Q: What is the target, and where does the binder sit on it? These are the sequences.

Target: MYSKVIEFYLKKINSTASFSEVKLIDSYIDEMEEDLIIEAMNITIKNNKANTRYATRYIKAILDNWLNENITTLKQYRSKGGEQNARDEPTKRSFKKGYGTKI

Starting nanobody: QVQLQESGGGLVQPGGSLRLSCAASGLISNVILMSWYRQAPGKERELVATTFFGDGNTQYADSVKGRFTISRDNAKNTVSLQMNSLKPEDTAVYYCNLYIYLRRAIEEYWGQGTQVTVSS

Co-folded model of the target and the binder:
Amino acid sequence: MYSKVIEFYLKKINSTASFSEVKLIDSYIDEMEEDLIIEAMNITIKNNKANTRYATRYIKAILDNWLNENITTLKQYRSKGGEQNARDEPTKRSFKKGYGTKI
Amino acid sequence: QVQLQESGGGLVQPGGSLRLSCAASGLISNVILMSWYRQAPGKERELVATTFFGDGNTQYADSVKGRFTISRDNAKNTVSLQMNSLKPEDTAVYYCNLYIYLRRAIEEYWGQGTQVTVSS
């Protein structure tokens, strides 16, 4: 069985990920739509955080913010205007659960 | 429960070839990927090659591109690493690694390793 989230993550985001990082990403598949997780990875690429030591924490911050706002599908994300809640300030948002990209 | 067994290691002269095999046994139905890693004495273990089971794509470390080829035999649950144009710096213990979904949880398995020594 194929996992597009884990394959995308390893191919495009963090080819040297530890198994602990892989398990972290995998844990979101039970919480939200896979296409939405991939959208967070696309945002990570767009903001030049892929293949950096911050890549996984950056993705985690985006996903946690979406969960805090009850965004769990790509349709929900797009209906709320897309990227306005996933701002590129990882220090303030990436490291605090539920830290609001409420703006 | 899954078990991995590597084979095919040995001593070879520079420029030679070896073919490693990793046979998986047990409940093997939801494989995500299989990889080869290597670890030389005193060094950290490094990724060598990966084959992704979803789309069949492969990836290689820069140091082995063009010399090593990873391949699968799904009928035998076996992944192989053809190693050509071997160099002394390829000397290491080579480990097979498997990511699999088992009962909706991602699991990682490692083989015990096989020694490859490239020396004149």

A: The target is a DnaD domain protein from Eubacteriales, possibly just one domain of it. The site covers helices and loops near the start of the chain. Every structure here, like every gain, loss or unchanged result, is a computed estimate rather than a measurement. Numbering runs sequentially along each chain, not by an antibody scheme.

Initially, binder Phe52 in CDR2 rests against target Glu7, Leu10 and Lys11, and binder Asp55 forms a salt bridge with that lysine. CDR3 covers target Phe19, Val22, Lys23 and Asp26. Each variant is built on the template, the best design so far.

Q: Does Leu33→Tyr + Phe52→Trp + Gly54→Pro weaken the binder's hold?

A: Yes, the predicted hold is far weaker, and no reliable pose emerges. Binder Leu33 and Phe52 both lie by target Leu10, so enlarging them may crowd it. Proline may also disturb binder Gly54's backbone hydrogen bond to target Glu7.

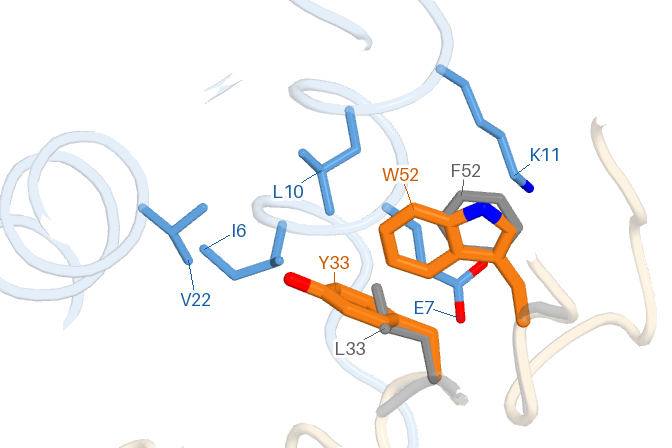
Phe52→Trp and Leu33→Tyr overlaid on the template's pose, with old side chains gray, new ones orange, and target residues including Glu7, Leu10 and Lys11 blue. Here and below, any dashes link polar atoms that lie close in one sampled model; only those that persist from model to model count as bonds in the text.

Q: Estimate whether Tyr101→Thr improves, impairs or maintains binding.

A: It likely impairs it. Binder Tyr101 touches target Ser3 and hydrogen-bonds to target Asp26. Threonine is probably too short to do either, and in this template the pose becomes uncertain.

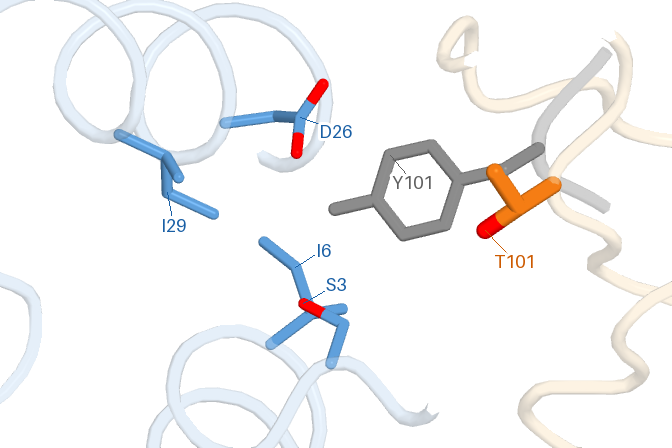
Tyr101→Thr near target Ser3, Ile6 and Asp26.

Q: True or false: Leu33→Phe + Phe52→Ile + Tyr101→Arg would boost affinity.

A: False; predicted affinity falls sharply. The binder gives up the rings facing target Leu10 and Asp26, but without a dependable pose the responsible substitution is unclear.

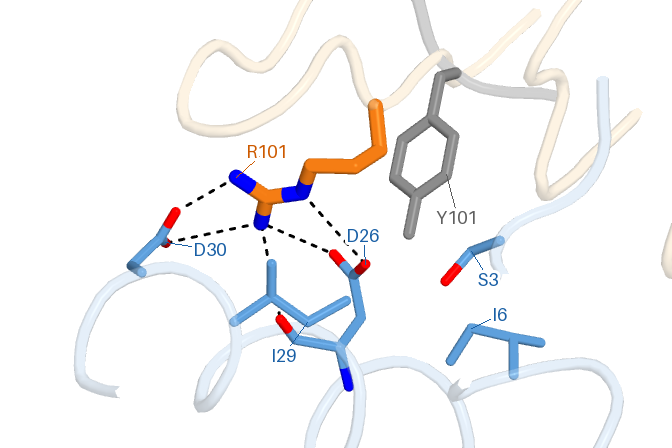
Tyr101→Arg with target Ser3, Asp26 and Asp30.

Q: What's the likely effect of Ser29→Asp + Phe52→Tyr + Ile106→Thr?

A: Likely a large loss, with no settled pose. Binder Ile106 lies against target Phe19, Lys23 and Asp26, which a smaller, polar threonine may cover poorly. The new charge near target Met1 or the hydroxyl at binder position 52 could also contribute.

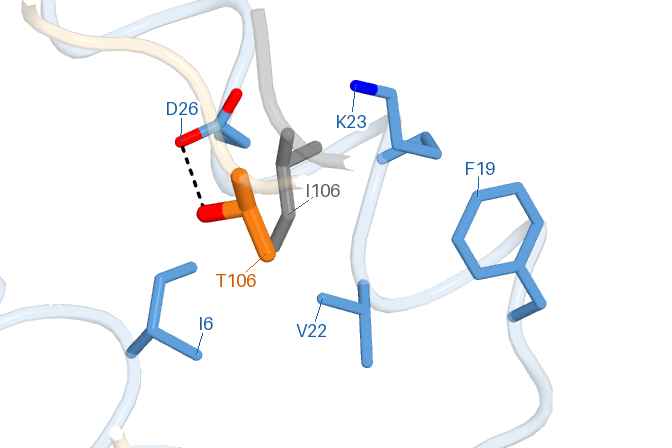
Ile106→Thr among target Phe19, Val22, Lys23 and Asp26.

Q: I only have budget for improvements. Does Ser29→Ile + Asn57→Gln + Glu108→Asp qualify?

A: It doesn't; computed binding drops steeply. Binder Ser29 and Asn57 only graze the target, while binder Glu108 leans on target Phe19. Shortening it might cost that contact, but there is no trustworthy pose to check.

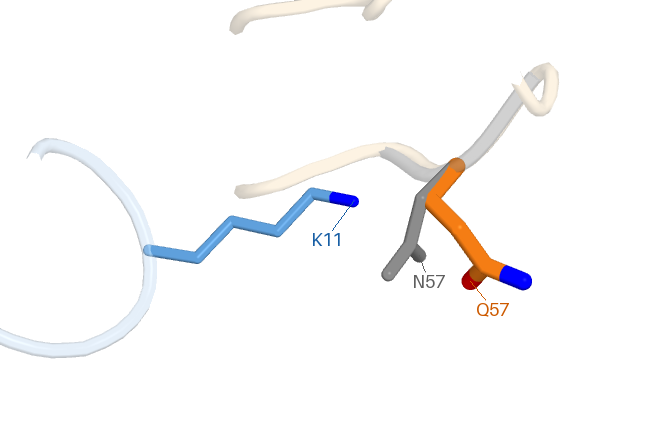
Asn57→Gln overlaid on the template's pose beside target Lys11.

Q: Does Gly54→Ser loosen the hold?

A: No, the modelled hold becomes firmer. Binder Gly54 hydrogen-bonds to target Glu7 through backbone, whereas serine bonds to it with a hydroxyl, a good partner for a carboxylate. That apparently outweighs binder Gln59 leaving target Lys11. This variant becomes the template.

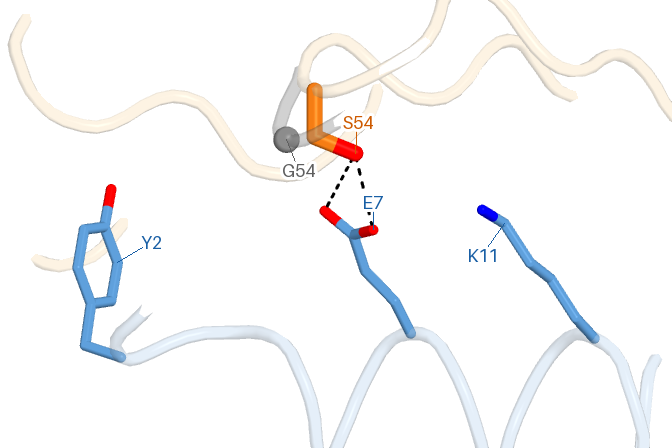
Gly54→Ser with target Tyr2, Glu7 and Lys11.

Q: Would Tyr99→Arg improve, impair or maintain binding?

A: It likely impairs it severely, leaving no convincing pose. Binder Tyr99 covers target Phe19 and Val22, a hydrophobic patch that probably accommodates a charge badly.

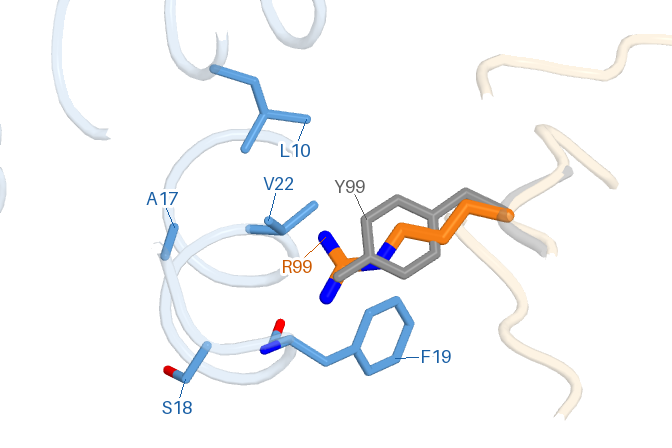
Tyr99→Arg overlaid on the template's pose near target Leu10, Phe19 and Val22.

Q: True or false: Asn57→Arg would raise affinity.

A: False; predicted affinity goes down. Both side chains touch target Lys11, but arginine brings a positive charge close to it, suggesting repulsion.

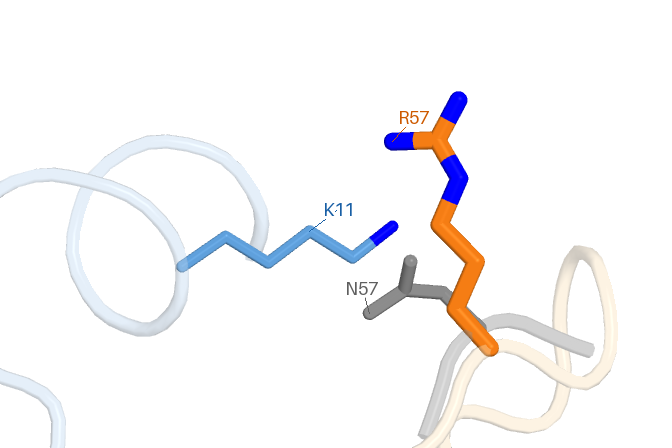
Asn57→Arg beside target Lys11.

Q: What should I expect from Ser54→Tyr?

A: Likely a large loss in binding. The binder loses the serine bonded to target Glu7 and cannot be placed reliably. Tyrosine also has a hydroxyl, but its ring may be too bulky here.

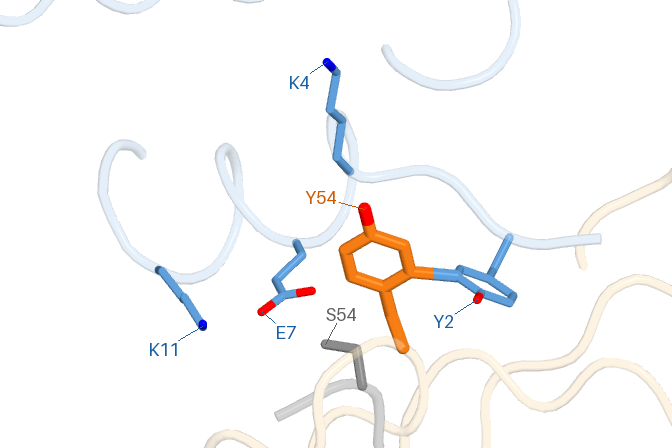
Ser54→Tyr among target Tyr2, Lys4, Glu7 and Lys11.

Q: Does Phe52→Trp qualify as an improvement?

A: It doesn't; computed binding declines. Tryptophan meets the same target residues, Glu7, Leu10 and Lys11. However, binder Asn57 loses Lys11 while binder Tyr99 gains Leu10, so the larger ring may shift the fit.

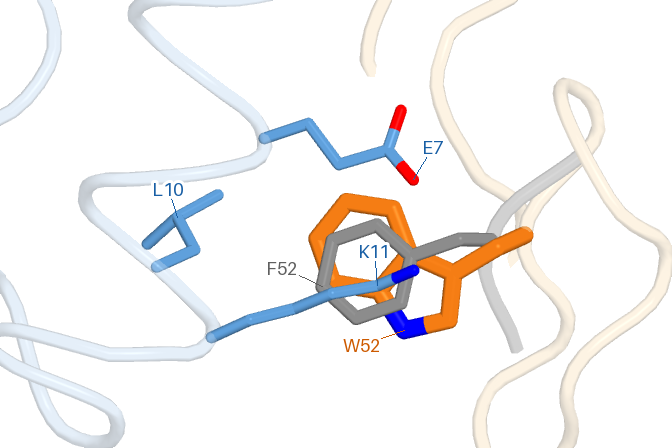
Phe52→Trp with target Glu7, Leu10 and Lys11.

Q: Does Asn57→Ser + Tyr99→Trp + Tyr101→Thr reduce the hold?

A: No, the predicted hold strengthens. Binder Ser57 hydrogen-bonds to target Lys11, which asparagine merely touches. Binder Trp99 keeps target Phe19 and Val22 and adds Ile6, Leu10 and Ser18. Binder Thr101 gives up the bond to target Asp26 and only brushes target Met1, while framework Leu47 of the binder reaches target Thr16.

Since Tyr101→Thr alone is unfavorable in the starting design, its companions plausibly compensate, though neither is isolated. All three enter the template.

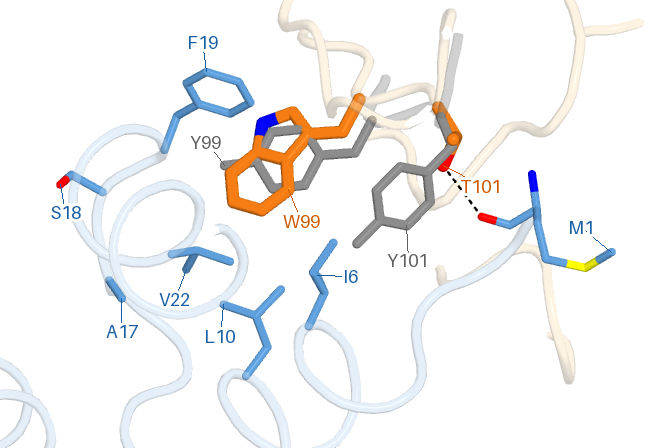
Tyr99→Trp and Tyr101→Thr with target Met1, Ile6, Leu10, Phe19 and Val22.

Q: Estimate the effect of Ile32→Arg + Phe52→Tyr + Glu107→Asp.

A: It likely impairs binding greatly, and the pose is unresolved. Binder Ile32 sits on hydrophobic target Ile6, which may not suit arginine. The variant also alters binder Phe52's ring and shortens binder Glu107 near target Phe19, so the cause stays open.

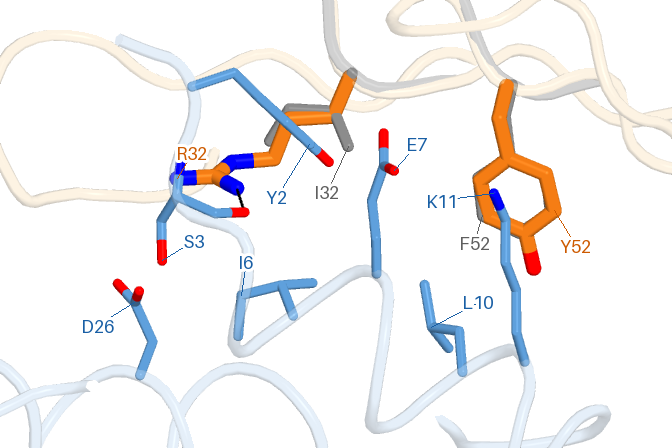
Phe52→Tyr and Ile32→Arg near target Ile6, Glu7, Leu10 and Lys11.

Q: True or false: Asn30→Arg + Phe52→Leu + Ile106→Val would boost affinity.

A: False; modelled affinity is much lower. Binder Leu52 keeps target Lys11 but loses Glu7 and Leu10, and binder Ser57's hydrogen bond disappears. Binder Val106 trades target Ile6 for Val22 and Asp26, and binder Arg30 reaches target Tyr2. These gains seemingly fail to offset the losses.

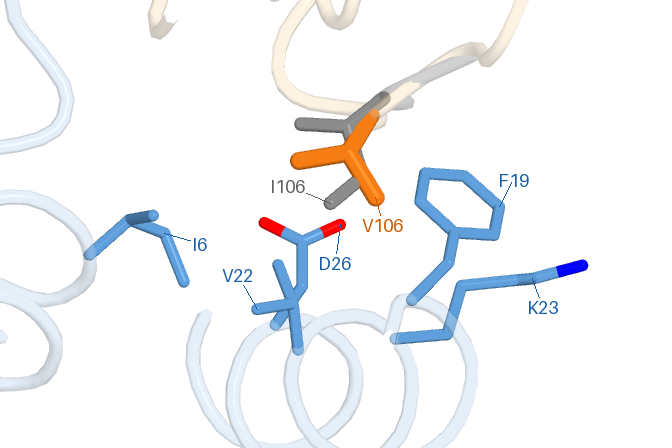
Ile106→Val among target Ile6, Phe19, Val22, Lys23 and Asp26.

Q: What's the likely effect of Ile32→Trp?

A: Likely a loss in binding. Tryptophan retains target Ile6, adds Tyr2 and hydrogen-bonds to Glu7. Yet binder Leu47 leaves target Thr16, binder Trp99 leaves target Ile6, and binder Ile106 loses a backbone hydrogen bond to target Lys23. The extra bulk may unseat the rest of the interface.

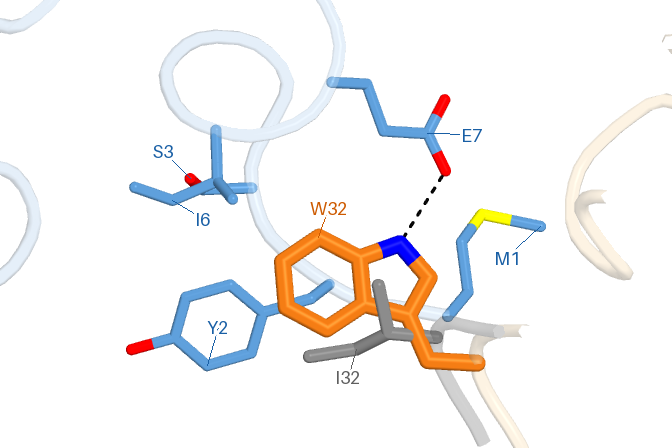
Ile32→Trp with target Tyr2, Ile6 and Glu7.

Q: Does Leu102→Val + Arg103→Gly + Glu108→Met earn a place in my budget?

A: It does; predicted binding goes up. Binder Met108 lies against target Phe19 as glutamate does, but its nonpolar chain may suit the ring better. Binder positions 102 and 103 have no steady contact before or after, though they could reshape CDR3, so no single substitution gets the credit.

Elsewhere, binder Asn30, Leu33 and Leu47 gain target Tyr2, Leu10 and Ser15 respectively, while some packing is lost, including binder Phe52's on target Glu7. This is the new template.

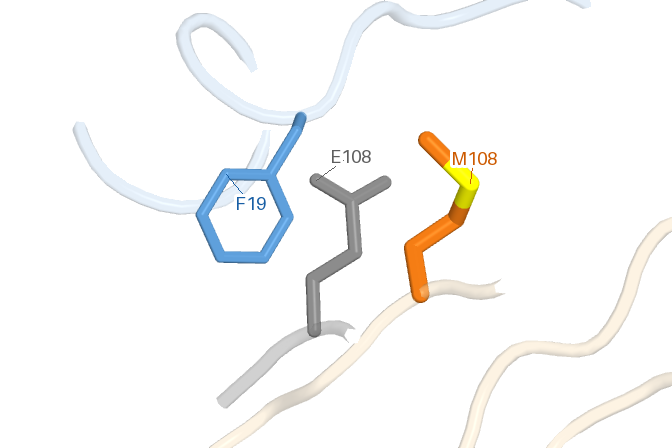
Glu108→Met beside target Phe19.

Q: Does Glu107→Gly weaken the hold?

A: No, the computed hold is about the same. Either residue only skims target Phe19, which may explain the indifference. The template keeps Glu107.

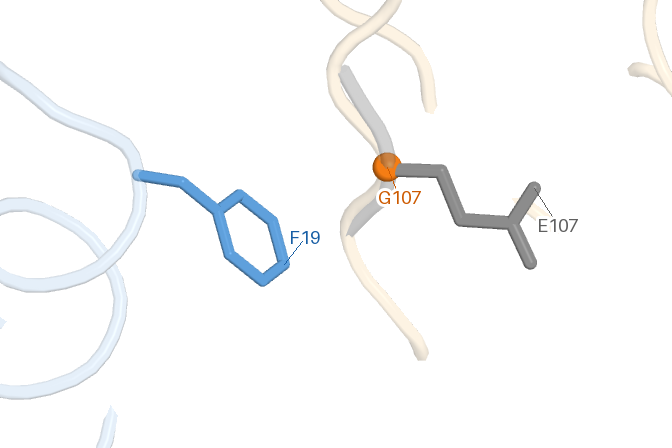
Glu107→Gly beside target Phe19.

Q: Which design comes out best overall?

A: The one carrying Gly54→Ser + Asn57→Ser + Tyr99→Trp + Tyr101→Thr + Leu102→Val + Arg103→Gly + Glu108→Met. It is predicted to bind far better than the start, with a confidently modelled interface.

Its sequence: QVQLQESGGGLVQPGGSLRLSCAASGLISNVILMSWYRQAPGKERELVATTFFSDGSTQYADSVKGRFTISRDNAKNTVSLQMNSLKPEDTAVYYCNLWITVGRAIEMYWGQGTQVTVSS

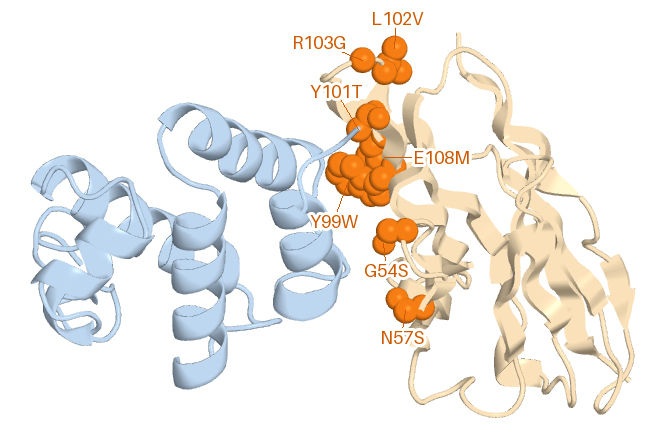
The final complex, with the target pale blue, the binder pale orange and side chains that differ from the start as orange spheres.

Q: What does this target want from a binder?

A: The predictions favor hydrophobic cover over target Ile6, Leu10, Phe19 and Val22, supplied by binder Phe52, Trp99, Ile106 and Met108, with Leu33 and Leu47 alongside. They also favor small polar partners for the target's charges: binder Ser54 for target Glu7, and binder Ser57 and Asp55 for target Lys11.

They disfavor arginine at binder positions 57 and 99 and large rings at 32 and 54. Every variant replacing binder Phe52 fares worse, although only tryptophan appears alone. Binder Tyr101 seems dispensable only alongside other substitutions, and an added contact is not expected to help when it displaces several others.